Designing an antibody Fv against the bacterial UPF0225 protein SCATT_50070

Target, SCATT_50070: MGKRTSRPRPSRPAAAPAPASCPCGSGAGYPGCCGRLHSGAARAATAEELMRSRFSAFAVGDEAYLLRSWHPDTRPPAVEPAPGVRWTRLEILGTTGGSAFHTEGTVEFRAEYTERGRRGEMRENSRFSRHEGAWVYVDGVVEG

Starting Fv, numbered sequentially along each chain: VH: QVQLQESGPGLVKPSQTLSLTCSFSGFSFSTSSLRVGWIRQPSGKGLEWLAYIEYKDKKLYNPSLKSRLTISKDTSKNQVSLKITSVTAADTAVYFCARYHDQYLDYWGQGTLVTVSS VL: DIQMTQSTSSLSASVGDRVTITCRASQRIVEFLAWYQQKPGKAVKLLIYYASFLQSGVPSRFSGSGSGTDYTLTISSLQQEDFATYFCQQALTSPPTFGQGTKLEIK

Backbone model:
Amino acid sequence: MGKRTSRPRPSRPAAAPAPASCPCGSGAGYPGCCGRLHSGAARAATAEELMRSRFSAFAVGDEAYLLRSWHPDTRPPAVEPAPGVRWTRLEILGTTGGSAFHTEGTVEFRAEYTERGRRGEMRENSRFSRHEGAWVYVDGVVEG
Amino acid sequence: QVQLQESGPGLVKPSQTLSLTCSFSGFSFSTSSLRVGWIRQPSGKGLEWLAYIEYKDKKLYNPSLKSRLTISKDTSKNQVSLKITSVTAADTAVYFCARYHDQYLDYWGQGTLVTVSS
Amino acid sequence: DIQMTQSTSSLSASVGDRVTITCRASQRIVEFLAWYQQKPGKAVKLLIYYASFLQSGVPSRFSGSGSGTDYTLTISSLQQEDFATYFCQQALTSPPTFGQGTKLEIK
Repeated sequence: MGKRTSRPRPSRPAAAPAPASCPCGSGAGYPGCCGRLHSGAARAATAEELMRSRFSAFAVGDEAYLLRSWHPDTRPPAVEPAPGVRWTRLEILGTTGGSAFHTEGTVEFRAEYTERGRRGEMRENSRFSRHEGAWVYVDGVVEG
Repeated sequence: QVQLQESGPGLVKPSQTLSLTCSFSGFSFSTSSLRVGWIRQPSGKGLEWLAYIEYKDKKLYNPSLKSRLTISKDTSKNQVSLKITSVTAADTAVYFCARYHDQYLDYWGQGTLVTVSS
Repeated sequence: DIQMTQSTSSLSASVGDRVTITCRASQRIVEFLAWYQQKPGKAVKLLIYYASFLQSGVPSRFSGSGSGTDYTLTISSLQQEDFATYFCQQALTSPPTFGQGTKLEIK
């Protein structure tokens, strides 16, 4: 039995209005937090900031941001919508590298969601790298 | 001041191999994930992507032409070359080289005309 | 392959006009779209990437918009130097594919 070569990808909700609070859990309003990155007004300075912005993009259903912040070599053709899914909470568990002075990094996190009222969670250790100067998501290992 | 310049034979006889060279300056091919690729345009027609190559020798070819194309690089000279075998009149075009940034072609050469004729 | 269609091959306009050029993809390209300007004897110039991001050094009278399969390039007040051929290109999948072009001519 060989090692798995792909993992199920997290689903995004169907299109929804932007939230007032940023989904990443910073306590700031969305437009001044991850919304800056989603609009292209700023770029993530660290792998952790990119991770938070991608969680927020999953939560608001911003497929274009998810794909353009994904390393081209690992990027899927689409991010599947899932009506009834709502990403509710992000907790960063640890990081390696990923600072403004690094070219690679990891972010381990726990993410909570509801799916048609049923609560769930996932845990992933995500890899990030610089691609043409910008932080991008590469892949991750989903952990129980 | 990124610049790219194509050079080619101008005239090629049918069934021969067309060889093109792209020389570039203002960026380093040896230290980035940047790519250089080739695009052609027959007179009065649209653009057709041909191939690209990146520093680590990853290559991609247009599937409809793949059997006739070979792309290569000379990193020490900042050059990328393209060969097209068994040319016909359908290969008459202006040939451009261009730099990829992500999936977009942010700098192009001025193009070089290649005519395939007896 | 994703087919890119520019339904208008030629468009006449005057200096000062607002001009809109359209591009349609055969399937969703999720804003992975670029616009290029081509003038005879000159290097092709990237104008817009990711559907709406303005390339450095491109005048702000150029803008891009769209989503899904339908995209537009707009020139808000046409200048003499803007008479050229404009191509769209999808950047979502390989091979990259181009629209047929729209030639913008002086009226």

All structures and outcomes here are computed predictions, not measurements, and real binding may differ.

Problem 1. On the binder's heavy chain (H:, with L: for the light chain and no prefix for the target), H:Ser33 grazes His131 and Glu132, and H:His101 lies against Glu132 and hydrogen-bonds to it. H:Glu54 and H:Gln103 make no lasting contact. What does H:Ser33Asp + H:Glu54Asn + H:His101Tyr + H:Gln103Ser do?

Solution. Predicted binding is improved, and this variant becomes the incumbent, the best design so far and the base for further mutations. H:Asp33 rests on Glu132 and hydrogen-bonds to its backbone, H:Ser103 makes a backbone hydrogen bond with it, and the unchanged H:Arg35 gains a salt bridge to it. H:Tyr101 only skims Arg43 and Glu132, and H:Asn54 stays clear. A fuller grip on Glu132 probably helps, though no single mutation can be credited.

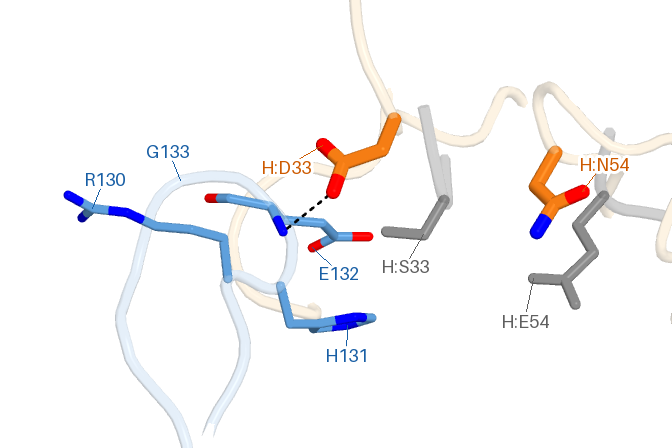
H:Ser33Asp + H:Glu54Asn with target His131 and Glu132, showing old side chains in gray, new ones in orange and target residues in blue. In every panel, a dashed line is a polar contact in that particular model; the text goes by what most predictions agree on, which may be fewer bonds.

Problem 2. L:Val30 sits against Glu63, Ala64 and Leu67 on a target helix, while L:Leu92 brushes Arg75. How does L:Val30Ile + L:Leu92Ser fare?

Solution. It ranks far lower than the incumbent, and the Fv cannot be placed reliably on the target. Isoleucine may crowd the helix, or serine may leave its own loop less well supported.

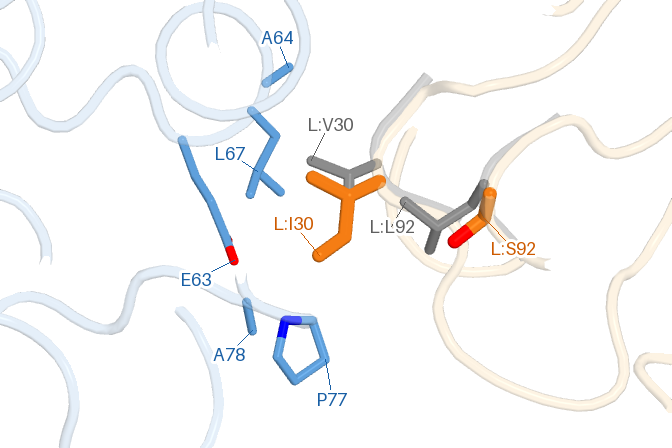
L:Val30Ile + L:Leu92Ser with target Glu63, Ala64 and Leu67.

Problem 3. H:Asp33 hydrogen-bonds to the Glu132 backbone, and L:Tyr50 lies against Arg68. What follows from H:Asp33Asn + L:Tyr50Ala?

Solution. Predicted binding is greatly reduced, with no dependable model of the complex. Alanine removes a ring that can cover arginine's flat end, and asparagine removes a charge while keeping a similar shape. Either loss could matter.

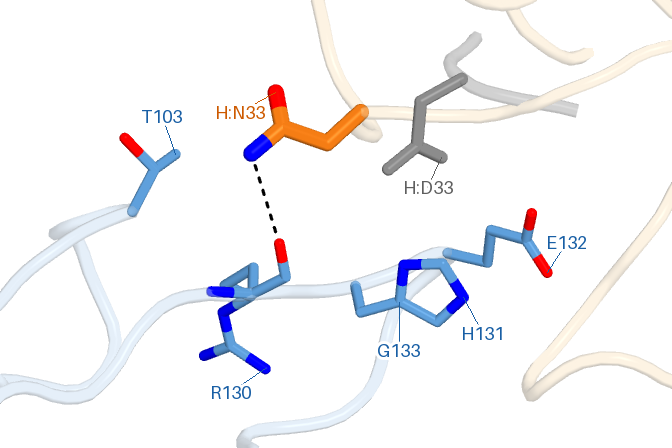
H:Asp33Asn with target Arg130, His131 and Glu132.

Problem 4. H:Ser32 has no persistent target contact, and L:Ala91 just reaches Arg75. What is expected of H:Ser32Pro + L:Ala91Gly?

Solution. The modelled interface improves, and both mutations join the incumbent. Neither new residue holds the target. H:Ser103 loses its backbone hydrogen bond to Glu132, and the negative charge of H:Asp102 comes close to that glutamate, so the contacts do not explain the gain. Proline restricts a backbone and glycine frees it, so loop shape may be involved.

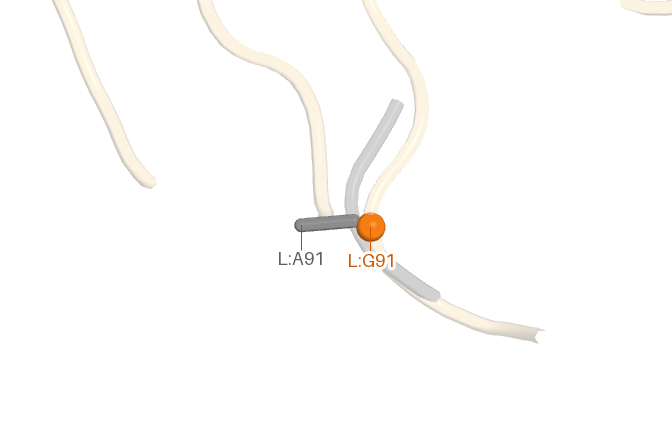
L:Ala91Gly, with no target residue near enough to draw.

Problem 5. L:Phe32 nestles against Leu67, Arg68 and Arg75, and L:Phe53 covers Ser39, Gly40 and Arg68. How does L:Phe32Gln + L:Phe53Gln compare?

Solution. The modelled interaction gets much weaker, and the binding arrangement is uncertain. Flexible, polar glutamines probably cannot replace the broad nonpolar faces that the rings offer to leucine and arginine.

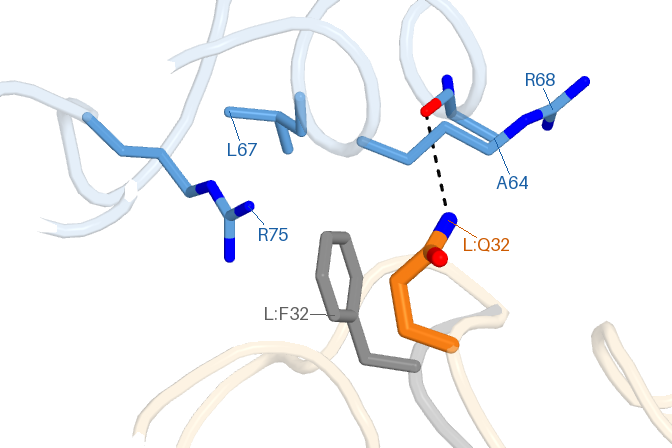
L:Phe32Gln with target Leu67, Arg68 and Arg75.

Problem 6. H:Asp33 touches His131 and Glu132, and both it and H:Asp102 make backbone hydrogen bonds with Glu132. What happens with H:Asp33Tyr + H:Asp102Tyr?

Solution. The pair is predicted to impair binding severely, leaving no trustworthy placement. Two large rings may not fit where short side chains let the Glu132 loop come close.

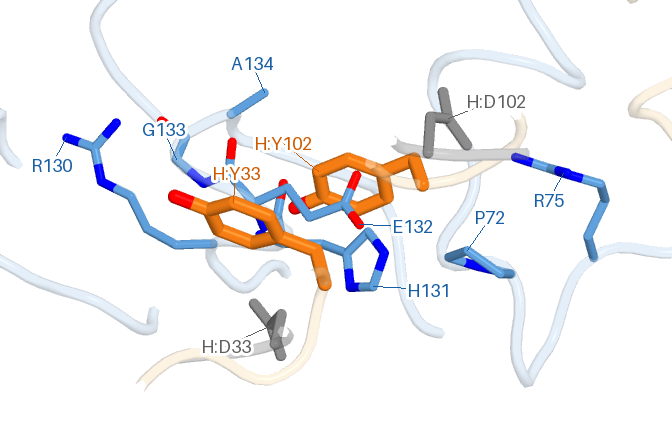
H:Asp33Tyr + H:Asp102Tyr laid onto the incumbent's pose, with target Arg75, His131 and Glu132.

Problem 7. H:Asp33 holds the Glu132 backbone, H:Ser103 grazes Arg75, and L:Tyr50 and L:Phe53 both meet Arg68. Where does H:Asp33Gly + H:Ser103Tyr + L:Tyr50Arg + L:Phe53Tyr rank?

Solution. It ranks far lower, and its contacts cannot be read with confidence. L:Arg50 would put a positive charge beside Arg68, and glycine removes the side chain that held Glu132. Both are plausible causes, but the four mutations cannot be separated.

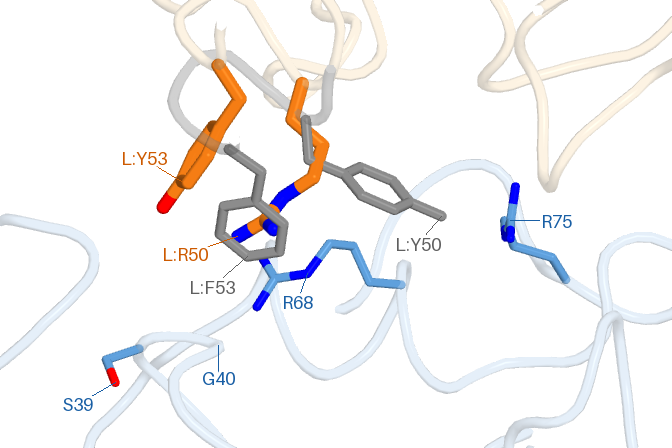
L:Tyr50Arg + L:Phe53Tyr with target Ser39, Gly40 and Arg68.

Problem 8. H:Tyr101 lightly touches Glu132, while L:Phe32 lies among Leu67, Arg68 and Arg75. What does H:Tyr101Trp + L:Phe32Trp do?

Solution. The modelled interface deteriorates sharply, and no clear docking emerges. Both positions remain aromatic, so a ring alone is not enough. Tryptophan may be too bulky, particularly in the closer surroundings of L:Phe32.

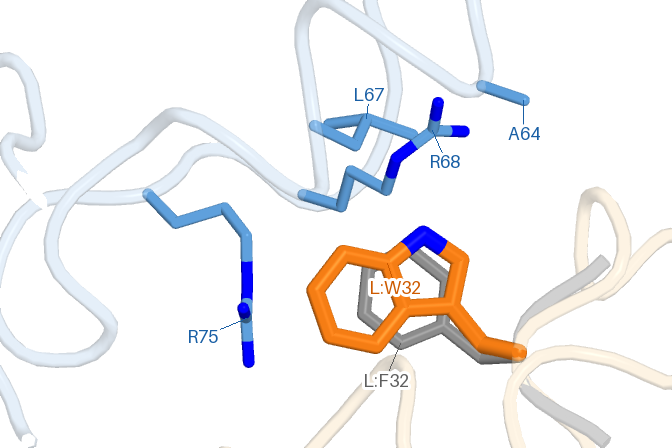
L:Phe32Trp with target Leu67, Arg68 and Arg75.

Problem 9. H:Arg35 forms a salt bridge with Glu132, which H:Tyr101 skims. L:Arg28 pairs with Glu63 near the like-charged Arg12, and L:Tyr50 rests on Arg68. How does H:Arg35Ala + H:Tyr101Arg + L:Arg28Leu + L:Tyr50Ile fare?

Solution. Predicted binding is much reduced, and the complex is poorly defined. Removing both salt-bridging arginines is a likely cost, as is losing the ring at Arg68. The new arginine does not make up the difference.

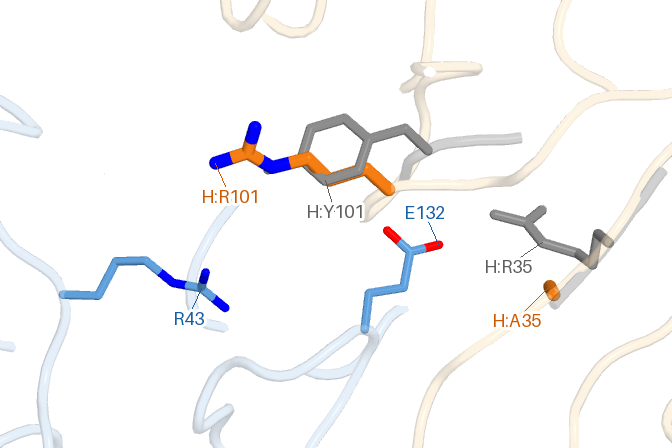
H:Arg35Ala + H:Tyr101Arg with target Arg43 and Glu132.

Problem 10. H:Arg35 and H:Tyr101 meet Glu132, L:Glu31 leans on Ala64, and L:Phe53 covers Ser39, Gly40 and Arg68. What follows from H:Arg35His + H:Tyr101Arg + L:Glu31Val + L:Phe53His?

Solution. The modelled interaction gets far weaker, with no reliable geometry to inspect. Histidine is shorter than arginine, mostly uncharged and more polar than phenylalanine, so it may be a poor substitute at either site. The other mutations may also contribute.

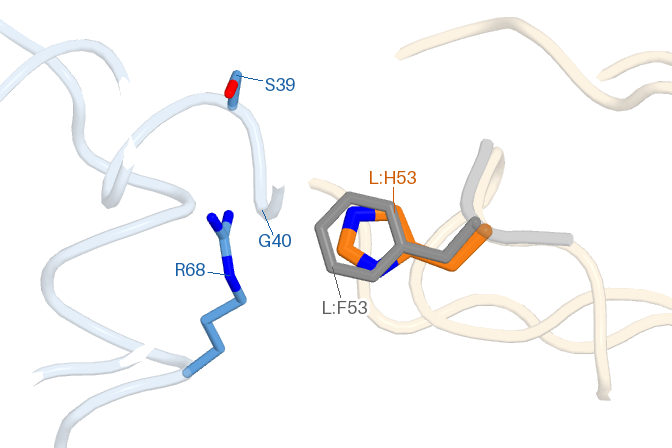
L:Phe53His with target Ser39, Gly40 and Arg68.

Problem 11. H:Asp33 and H:Asp102 each make a backbone hydrogen bond with Glu132, and H:Asp102 sits near its like charge. What is expected of H:Asp33Asn + H:Asp102Tyr?

Solution. This variant is predicted to impair binding greatly, and its position on the target is unresolved. Any relief of repulsion seems outweighed, perhaps by tyrosine's bulk or altered hydrogen bonding. Each mutation appears in an earlier low-ranking variant, but neither is tested alone.

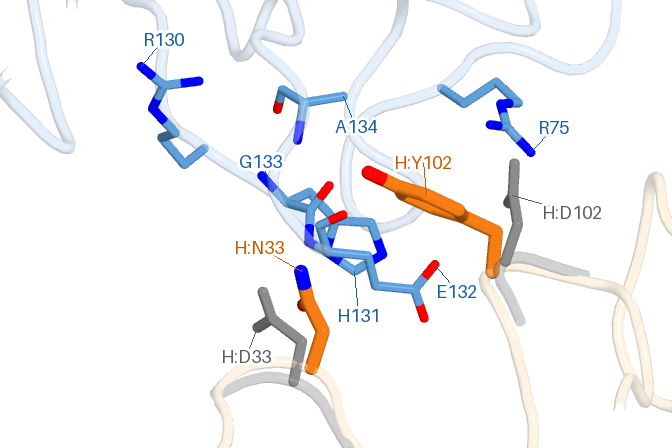
H:Asp33Asn + H:Asp102Tyr laid onto the incumbent's pose, with target Arg75, His131 and Glu132.

Problem 12. L:Val30 fits against Glu63, Ala64 and Leu67, and L:Tyr50 against Arg68. How does L:Val30Tyr + L:Tyr50Val compare?

Solution. The modelled interface deteriorates greatly. The Fv shifts, with L:Tyr30 keeping the helix contacts and reaching Ala78, while L:Val50 only grazes Arg68. H:Ser103 gains a hydrogen bond to Arg75 and L:Arg28 is no longer near Arg12, but close packing is lost between H:Asp33 and Glu132 and between L:Glu31 and Ala64. The new tyrosine may displace the Fv, while valine seems too short to cover Arg68.

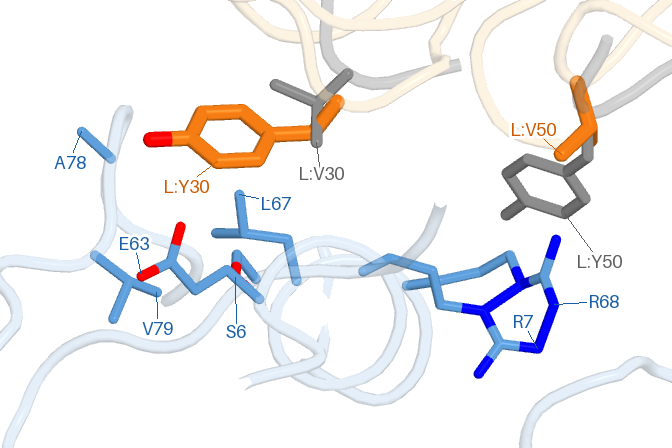
L:Val30Tyr + L:Tyr50Val with target Glu63, Leu67, Arg68 and Ala78.

Problem 13. H:Arg35 and H:Asp102 engage Glu132, while L:Phe32 and L:Phe53 share Arg68 among their contacts. What happens with H:Arg35Tyr + H:Asp102Arg + L:Phe32Glu + L:Phe53Tyr?

Solution. It ranks far lower and yields no convincing complex. Glutamate might seem suited to Arg68 and Arg75, but it probably sacrifices nonpolar contact with Leu67. The charge changes around Glu132 could be just as costly.

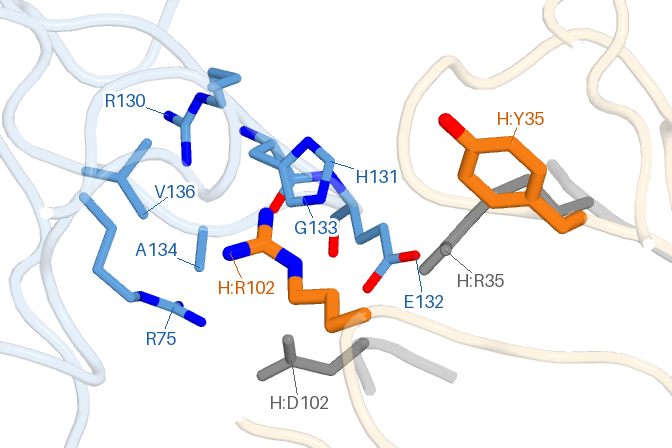
H:Arg35Tyr + H:Asp102Arg laid onto the incumbent's pose, with target Arg75, Arg130 and Glu132.

Problem 14. Glu132 has a salt bridge with H:Arg35 and a backbone hydrogen bond with the like-charged H:Asp102. What does H:Arg35Gln + H:Asp102Asn do?

Solution. Predicted binding is strongly reduced. Both neutral amides merely brush Glu132, and the salt bridge and hydrogen bond are gone. Those interactions appear to be worth more than the removal of a repulsion.

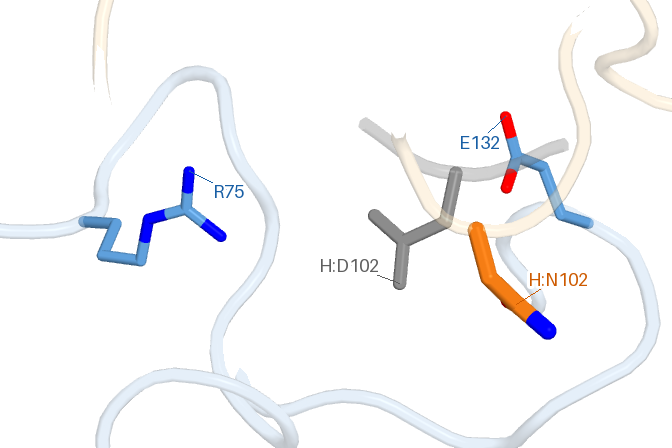
H:Asp102Asn with target Arg75 and Glu132.

Problem 15. L:Phe32 contacts Leu67, Arg68 and Arg75, whereas L:Pro96 has no regular target partner. Where does L:Phe32Leu + L:Pro96Leu rank?

Solution. It ranks much lower. L:Leu32 keeps the same partners, and L:Leu96 gains none. H:Tyr101 settles on Glu132, and Arg75 gains a hydrogen bond with H:Ser103 and a salt bridge with H:Asp102, whose charge no longer crowds Glu132. Packing is lost between H:Asp33 and Glu132 and between L:Phe53 and Ser39. These mixed changes do not explain so large a drop; the flat ring or proline's hold on its loop may matter.

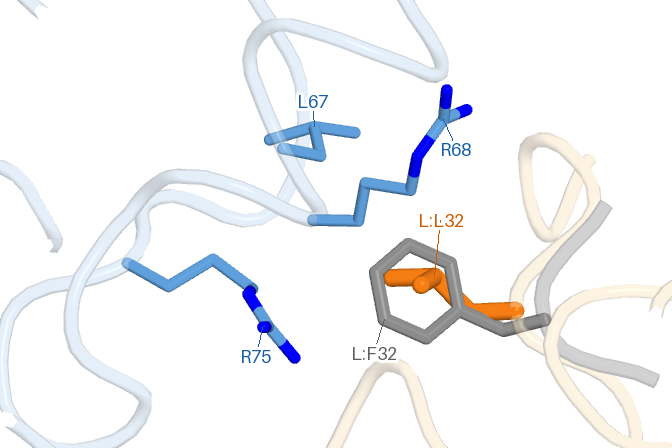
L:Phe32Leu with target Leu67, Arg68 and Arg75.

Problem 16. H:Tyr100 and H:Asp106 lie in the CDR-H3 loop, and neither consistently touches the target. How does H:Tyr100His + H:Asp106Lys fare?

Solution. The modelled interaction gets stronger, and the variant becomes the incumbent. H:His100 just reaches Glu132, and H:Lys106 makes no lasting contact. H:Tyr101 now rests on Glu132, and H:Asp102 trades its closeness to that negative charge for a salt bridge with Arg75. The mutations may work by repositioning the loop, though the same contacts arise in the previous variant and so do not guarantee a gain.

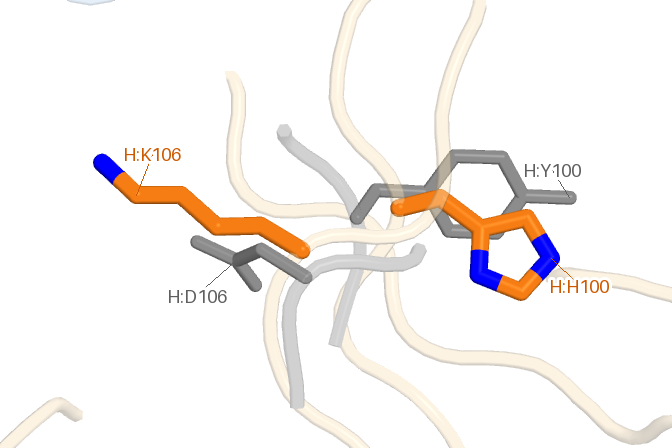
H:Tyr100His + H:Asp106Lys, with no target residue near enough to draw.

This incumbent is the best design overall and ranks far higher than the start, with a confidently predicted interface. It carries H:Ser32Pro + H:Ser33Asp + H:Glu54Asn + H:Tyr100His + H:His101Tyr + H:Gln103Ser + H:Asp106Lys + L:Ala91Gly.

Final Fv: VH: QVQLQESGPGLVKPSQTLSLTCSFSGFSFSTPDLRVGWIRQPSGKGLEWLAYINYKDKKLYNPSLKSRLTISKDTSKNQVSLKITSVTAADTAVYFCARHYDSYLKYWGQGTLVTVSS VL: DIQMTQSTSSLSASVGDRVTITCRASQRIVEFLAWYQQKPGKAVKLLIYYASFLQSGVPSRFSGSGSGTDYTLTISSLQQEDFATYFCQQGLTSPPTFGQGTKLEIK

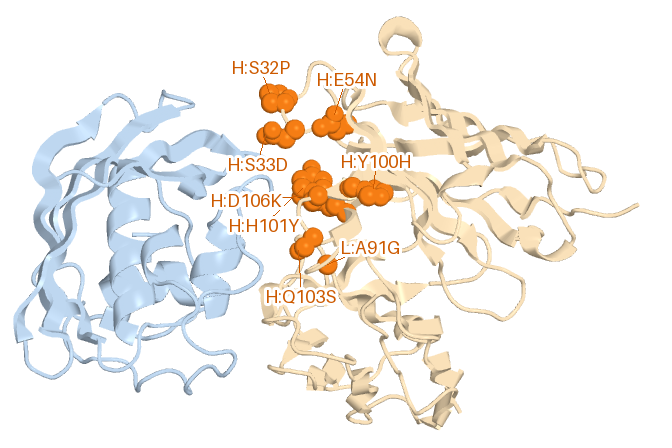
The whole final complex, with the target pale blue, the binder pale orange and side chains that differ from the start as orange spheres.

On the light chain, the predictions favor keeping the original fit to the helix from Glu63 to Arg68. L:Arg28 supplies a positive charge for Glu63, compact L:Val30 and neighbouring L:Glu31 lie against Ala64, and the aromatic rings of L:Phe32, L:Tyr50 and L:Phe53 gather around Arg68, extending to Leu67, Arg75, Ser39 and Gly40.

On the heavy chain, they favor short acidic side chains at H:Asp33, for the Glu132 backbone, and H:Asp102, for Arg75, with the ring of H:Tyr101 against Glu132. H:Asp102 also touches Pro72 and keeps its backbone hydrogen bond with Glu132. H:Arg35 seems worth retaining, since every variant replacing it ranks far lower, although its salt bridge is not among the final model's main contacts.

The predictions disfavor variants that resize or remove the light-chain rings, enlarge L:Val30, or replace the two aspartates. Gains come instead with mutations around Glu132 and at loop positions with little direct contact. Because every variant combines mutations, these preferences for individual positions remain inferences.